# Fitting a nanobody to a bacterial STAS domain

The starting design is a nanobody that lies against its target, a STAS domain-containing protein from Gammaproteobacteria, using both its loops and its framework.

Target sequence: MGAAPGETNLPRAKIERQDTRTYGVHGAMTFDSVTDLWRQSMDMFSGETVLQIDLAQVTHTDSAGLALLVEWMREASRQGARIDFLHLPAQMLALAEAANFEQALAGKRGLATS

Starting nanobody: QVKLEESGGGLVQAGGSLRLSCAASGSISSISNMGWFRQAPGKEREFVADINIGSGKTYYADSVKGRFTIYRDNYKNTVYLQMNSLKPEDTAVYYCNAWDGELLIGYWGQGTQVTVSS

Backbone model:
Amino acid sequence: MGAAPGETNLPRAKIERQDTRTYGVHGAMTFDSVTDLWRQSMDMFSGETVLQIDLAQVTHTDSAGLALLVEWMREASRQGARIDFLHLPAQMLALAEAANFEQALAGKRGLATS
Amino acid sequence: QVKLEESGGGLVQAGGSLRLSCAASGSISSISNMGWFRQAPGKEREFVADINIGSGKTYYADSVKGRFTIYRDNYKNTVYLQMNSLKPEDTAVYYCNAWDGELLIGYWGQGTQVTVSS
């Protein structure tokens, strides 16, 4: 990350490992942060067939954030793995519905009966 | 379009066994993985077991290793979860999941209840 401005004091969006197969995302998942989040995620995809990505600490998102989820799913599939997204933000679900992409995420919200 | 039908749930005493089945039908040629998740009342859905359809490689949550076994039939359209040494903590609705790695679509079954009495 070449932080040319350096004057920004806002917390950087980040990925933290929570356990062997679970990672938490903190901060904004937006156009301004997704490239850095992608770089931080490079090590997630080795060694596991199911990765869990916890989005409970995501503060806000946009269409670039949704695209990052898609790219994570594509990379997982290349490695013979898949991703289970936990605590998908309501804003992210709304974006997926607007983009007709909710089937990729449907198991998160649509399959829990009562 | 893929349809998943779970069966095999029920009530069992602690220490007992159950076998869950999940039959996949429809456009299943690009399904790369099938597996099981579970959700107890008031808790998050959690991963249980997964099998890669092509390689047959299996993976398990730590909480079920040594007690649960996932396997598939010879036609690769049905996966089973053999659950041995069941504990009250295993009580949950169990959901079959199938992942299409080409389309990036996850398919879910309707769920089957497993209840383990103490």

Residues are numbered sequentially along each chain, without an antibody numbering scheme. In the nanobody's CDR3 loop, W99 and L104 rest on a target helix around M73. The target's R82 forms a salt bridge with binder D50 and a hydrogen bond with binder N97, while framework residues F47 and W108 lean on target V50 and G107, respectively.

Every structure and outcome here is computed, and none has been confirmed by experiment. Each variant is made from the best design so far, called the parent, and compared with it.

## A98→Y

Predicted affinity falls with A98→Y. This CDR3 alanine has no consistent contact with the target, and the tyrosine variant cannot be placed reliably, so the contacts leave the loss unexplained.

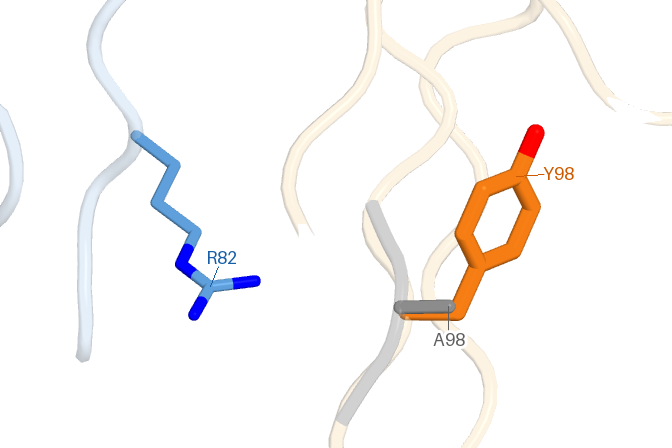
A98→Y overlaid on the parent's pose near target R82, with the old side chain gray, the new one orange and target residues blue. These views use one predicted model apiece and draw its polar contacts as dashes; the text follows the consensus of the predictions, so the two can differ.

## G35→W

G35→W, in CDR1, is expected to hurt. The glycine only grazes target R82, and with tryptophan the model finds no convincing arrangement. There may be too little room here for a large side chain.

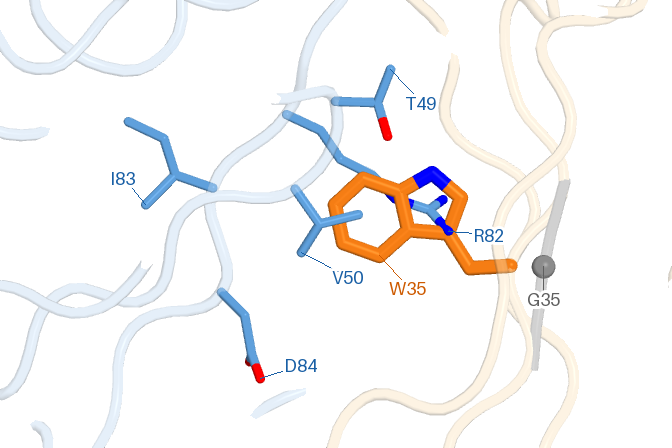
G35→W overlaid on the parent's pose, near target V50, R82 and D84.

## G101→N + L104→D

Together, G101→N + L104→D are predicted to destabilize the complex. In the parent's CDR3, G101 brushes target S77 and L104 lies against target M73 and R74. The variant's pose is uncertain. Losing leucine's nonpolar surface is a plausible cost, though either substitution could be responsible.

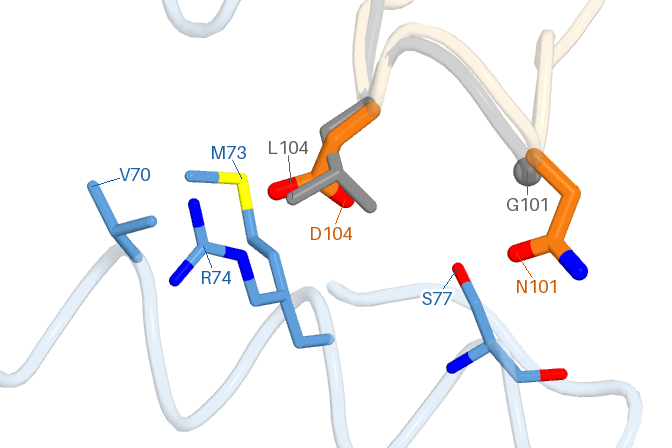
G101→N + L104→D overlaid on the parent's pose, beside target M73, R74 and S77.

## G35→Q + L104→V

With G35→Q + L104→V, the nanobody is less likely to bind, by the model, and has no dependable pose. Glutamine adds bulk near target R82, while valine shortens the side chain facing target M73 and R74. Their effects cannot be separated here.

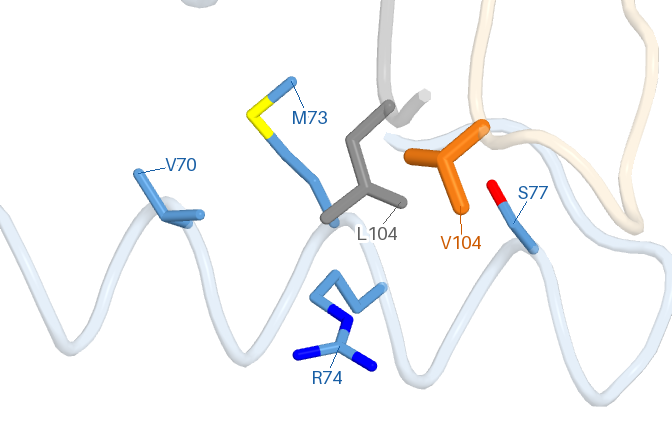
L104→V with target V70, M73, R74 and S77.

## G106→Q

Predicted affinity rises sharply with G106→Q, and this variant becomes the parent. The CDR3 glycine hardly reaches target Q103. Glutamine hydrogen-bonds to target R82 and to the backbone of target A104 and A106, and its own backbone bonds with that of Q103. Elsewhere, binder N33 settles against R82.

An amide can both donate and accept hydrogen bonds, which suits exposed backbone. In this parent, it probably helps anchor the loop.

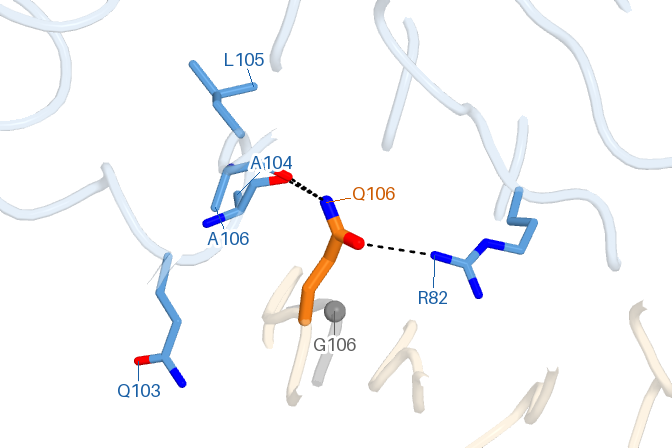
G106→Q with target R82, Q103, A104 and A106.

## N97→R

The modelled interface deteriorates badly with N97→R. The CDR3 asparagine hydrogen-bonds to target R82, whereas the arginine variant has no trustworthy placement. A longer, positively charged side chain could both crowd and repel the target's arginine.

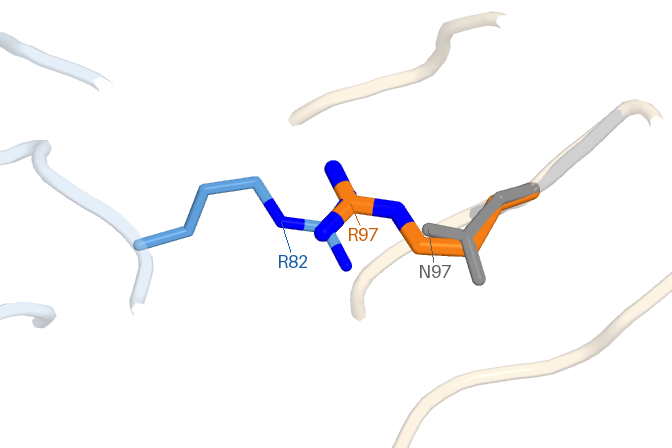
N97→R overlaid on the parent's pose, next to target R82.

## L104→F + I105→F

L104→F + I105→F is expected to hurt a great deal. In the parent, L104 nestles against target M73, R74 and F101, and I105 rests on target Q103. The model cannot settle on a pose for the variant. Both positions stay hydrophobic, so the size or shape of the rings may be the trouble.

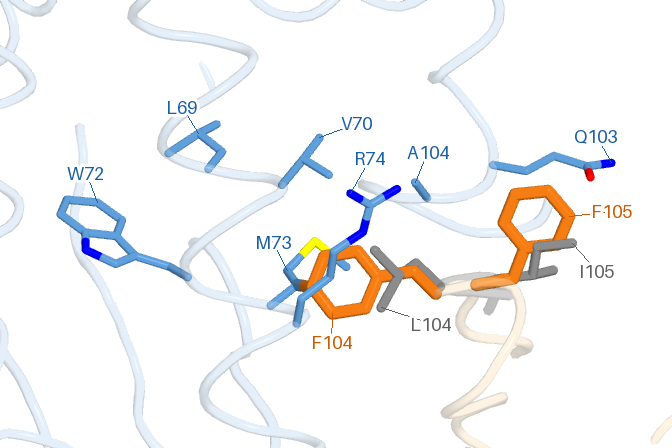
L104→F + I105→F with target V70, M73, R74 and Q103.

## N52→D + Y59→H

Predicted affinity falls steeply with N52→D + Y59→H, both in CDR2. Binder N52 hydrogen-bonds to the backbone of target G80, but aspartate, which lacks the amide donor, keeps no steady contact. Binder Y59 spreads over target R21, E48, T49 and V50 and bonds to the E48 backbone, while histidine touches only T49.

The nanobody also shifts, bringing its F37 onto target V50 and taking its N33 off target R82. The weakened CDR2 contacts may underlie that movement.

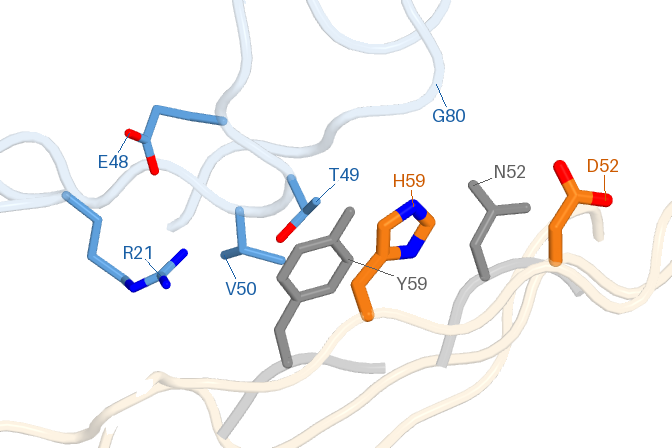
N52→D + Y59→H with target R21, E48, T49, V50 and G80.

## L104→V

On its own, L104→V is predicted to destabilize the complex strongly. Valine still meets target M73, R74 and F101, and binder F37 and R45 gain contacts with target R82 and L111, respectively. However, the backbone hydrogen bond between binder Q106 and target Q103 disappears.

Valine branches closer to the backbone than leucine and may nudge the loop out of position. Even a conservative substitution can have effects beyond its own contacts.

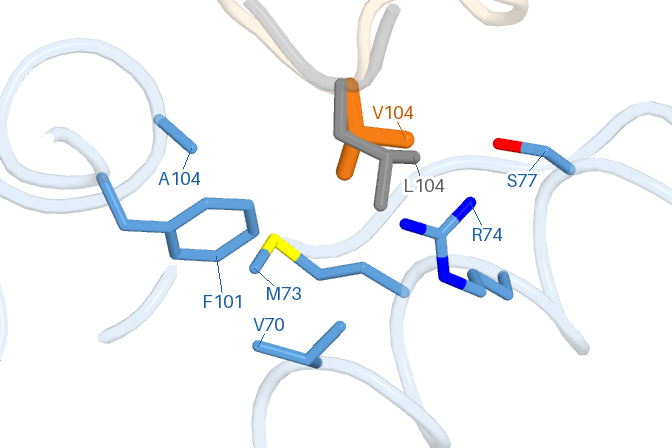
L104→V with target M73, R74 and F101.

## D50→V + L104→M

The model rates D50→V + L104→M far less likely to bind and gives it no clear pose. Binder D50, in CDR2, sits against target V50 and pairs with the charge of target R82, a salt bridge that valine cannot make. Methionine also changes the shape facing target M73, so either substitution may contribute.

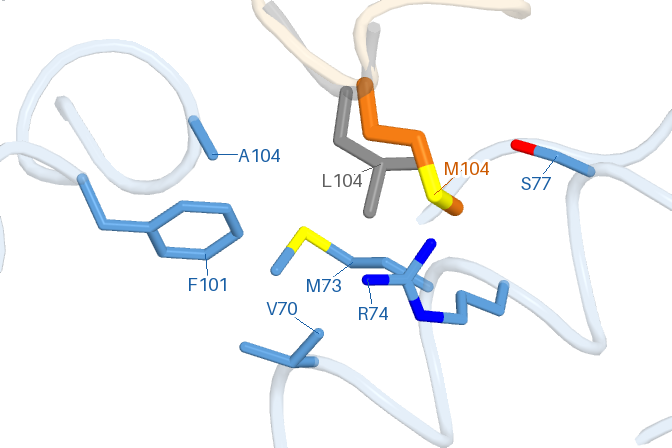
L104→M overlaid on the parent's pose, near target M73, R74 and F101.

## N52→H + Y59→K

With N52→H + Y59→K, the modelled interface deteriorates severely. The substitutions replace the amide that bonds to target G80 and the ring that covers target R21 and E48 through V50. Lysine might seem a natural partner for E48, but the pose is too uncertain to support that pairing.

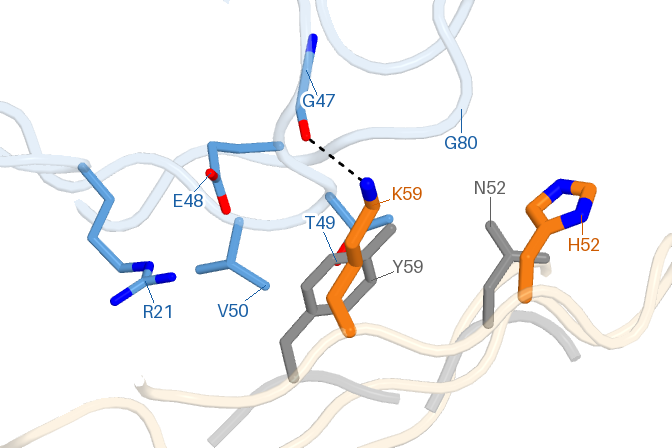
N52→H + Y59→K with target R21, E48, T49 and G80.

## N33→T

N33→T brings a large fall in predicted affinity. The CDR1 asparagine rests against target R82, and the threonine variant has no well-defined placement. Threonine's early branching and shorter reach may suit this spot poorly.

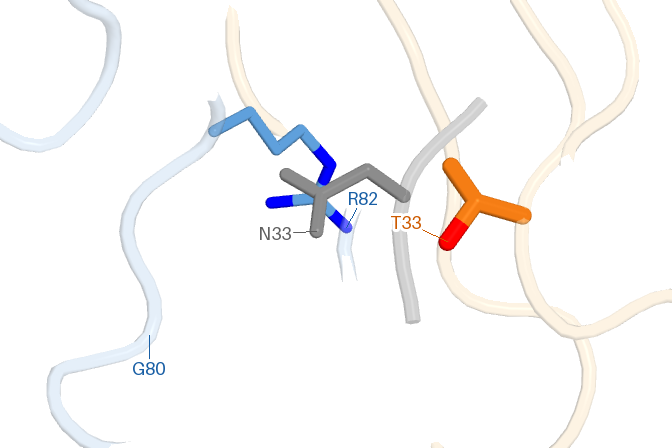
N33→T with target G80 and R82.

## N33→Y + K57→Y

The pair N33→Y + K57→Y is expected to hurt considerably. In the parent, N33 contacts target R82, while K57 in CDR2 only skims target E48. The tyrosines may be hard to accommodate, but without a reliable pose the cause stays open.

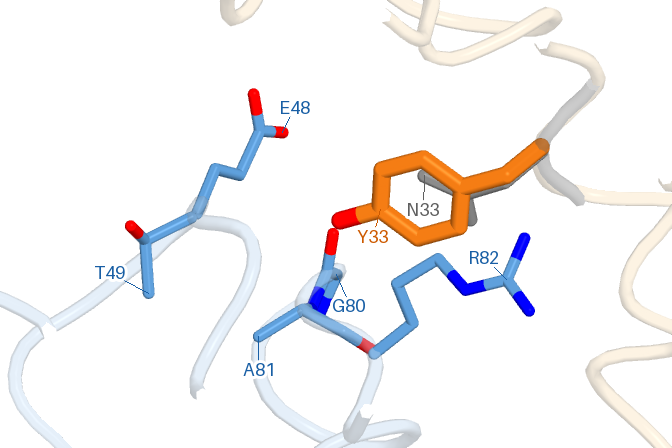
N33→Y overlaid on the parent's pose, near target T49, G80, A81 and R82.

## N33→H + Y59→S

The modelled interface improves with N33→H + Y59→S, and both join G106→Q in the new parent. Histidine keeps the contact with target R82, adds packing against target T49 and A81, and hydrogen-bonds to the backbone of T49 and G80. Serine trades tyrosine's broad coverage for hydrogen bonds to target E48 and T49, including the T49 backbone.

Nearby, binder K57 now reaches target T49 and the G47 backbone, and binder F47 meets target R21, although binder W99 loses its hydrogen bond to target S77. The small serine may let the loops approach more closely, but the gain belongs to the pair.

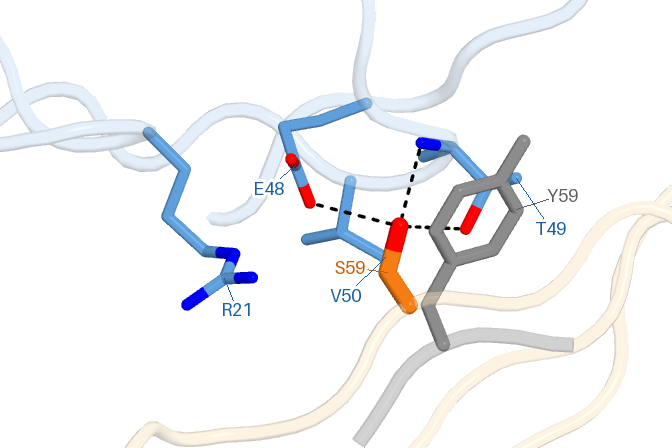
Y59→S with target R21, E48, T49 and V50.

## K57→F

K57→F is predicted to destabilize the complex. Phenylalanine still lies against target T49 but gives up lysine's hydrogen bond to the target G47 backbone. Binder H33 stops packing against T49, and binder D50 and S59 lose hydrogen bonds to T49 and E48, respectively. A new contact between binder W108 and target L111 apparently cannot offset this disturbed polar network.

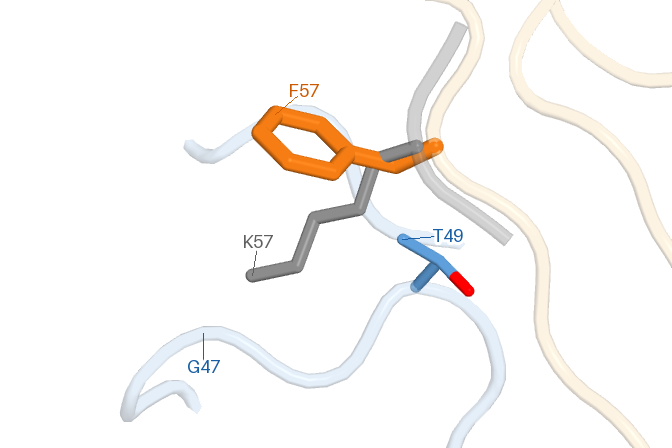
K57→F with target G47 and T49.

## L104→Y + Q106→L

Predicted affinity drops heavily with L104→Y + Q106→L. In this parent, L104 only lightly touches the helix around target M73, while Q106 bonds to the backbone of target Q103, A104 and A106. The variant cannot be positioned with confidence. Tyrosine's bulk, leucine's lack of a polar side chain, or both could be responsible.

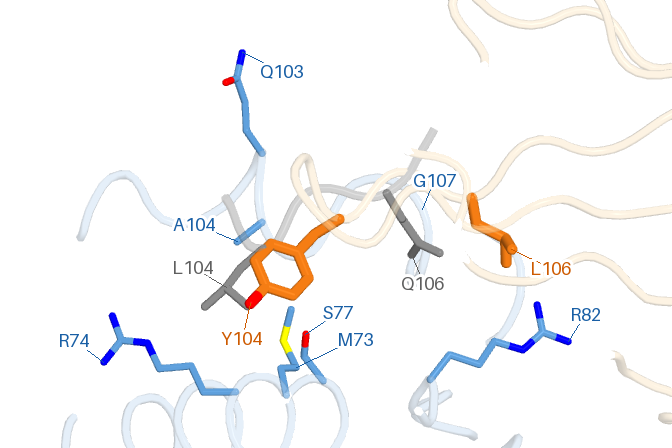
L104→Y + Q106→L with target M73, R74, R82, Q103 and A104.

## S59→I

S59→I makes the nanobody much less likely to bind, by the model. Isoleucine touches target T49 but cannot reproduce serine's hydrogen bonds to E48 and T49. Binder K57 moves against E48 and loses its bond to target G47, while H33's packing and D50's hydrogen bond with T49 also vanish. The polar contacts in this patch seem to depend on one another.

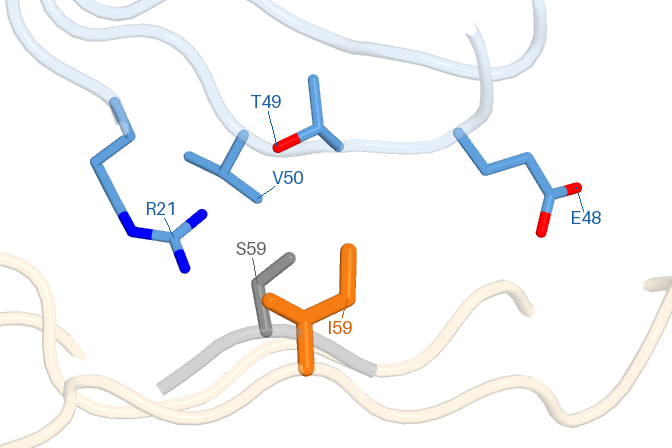
S59→I with target R21, E48, T49 and V50.

## Q106→G

The reversal Q106→G leaves predicted affinity about unchanged, and the parent keeps its glutamine. Glycine gives up the hydrogen bonds to the backbone of target Q103, A104 and A106, and binder W99 loses contact with A104.

These losses do not explain the neutral result. Perhaps, with H33 and S59 in place, the nanobody depends less on this CDR3 anchor. A substitution's value can change with the design around it.

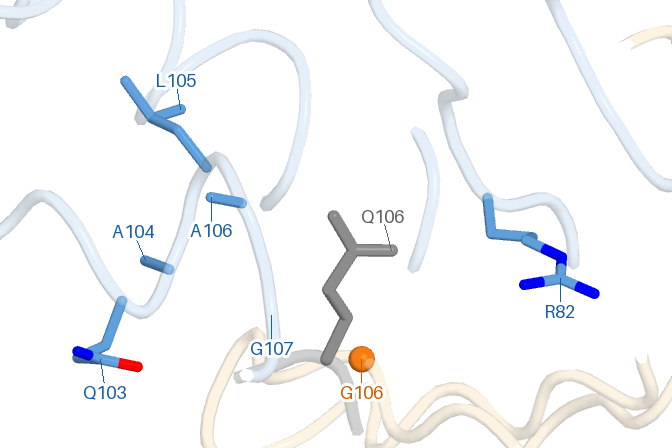
Q106→G with target R82, Q103, A104 and A106.

## S59→Q + Q106→E

S59→Q + Q106→E is predicted to destabilize the complex greatly. Binder Q59 lies against target R21, T49 and V50 and bonds to the V50 backbone, in place of serine's bonds to E48 and T49. Binder E106 exchanges its backbone partners for a salt bridge with target R82, but also sits near the negative charge of target D84.

Binder W99 regains its bond to target S77 while leaving target A104, and binder D50 loses its bond to T49. Charge repulsion and lost hydrogen bonds may outweigh the new salt bridge.

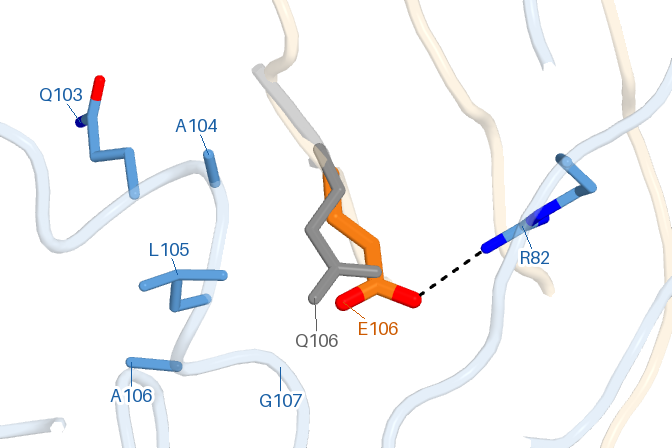
Q106→E with target R82, Q103, A104 and A106.

## The final design: N33→H + Y59→S + G106→Q

The best design carries N33→H + Y59→S + G106→Q. Its predicted affinity is far above that of the starting nanobody, and its interface is modelled with confidence.

Final nanobody: QVKLEESGGGLVQAGGSLRLSCAASGSISSISHMGWFRQAPGKEREFVADINIGSGKTSYADSVKGRFTIYRDNYKNTVYLQMNSLKPEDTAVYYCNAWDGELLIQYWGQGTQVTVSS

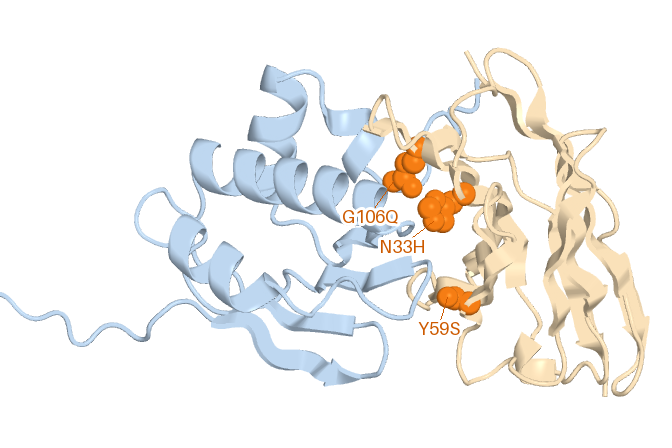
The final complex, with the target pale blue, the binder pale orange and the side chains from N33→H + Y59→S + G106→Q as orange spheres.

## What this target wants from a binder

The predictions favor hydrogen-bonding side chains facing target G47 through T49 and G80. Binder H33 and S59 work well as a pair, supported by D50, N52 and K57. Hydrophobic replacements at 57 or 59 keep some packing but disrupt this network.

At target R82, the favored design offers the neutral amide of N97 and the rings of H33 and W99, with W99 also covering target M73. Leucine is preferred at binder position 104 despite its light final contact, since every variant replacing it fares worse. Binder Q106 suits the target backbone from Q103 to A106, though glycine does about as well once H33 and S59 are present. The framework contributes too, with F47 against target R21 and V50, and R45 in a salt bridge with target D84.

The predictions argue against bulky residues at binder positions 35 and 98, threonine at 33 and arginine at 97. They also suggest caution with a negative charge at 106, where reaching target R82 means approaching D84.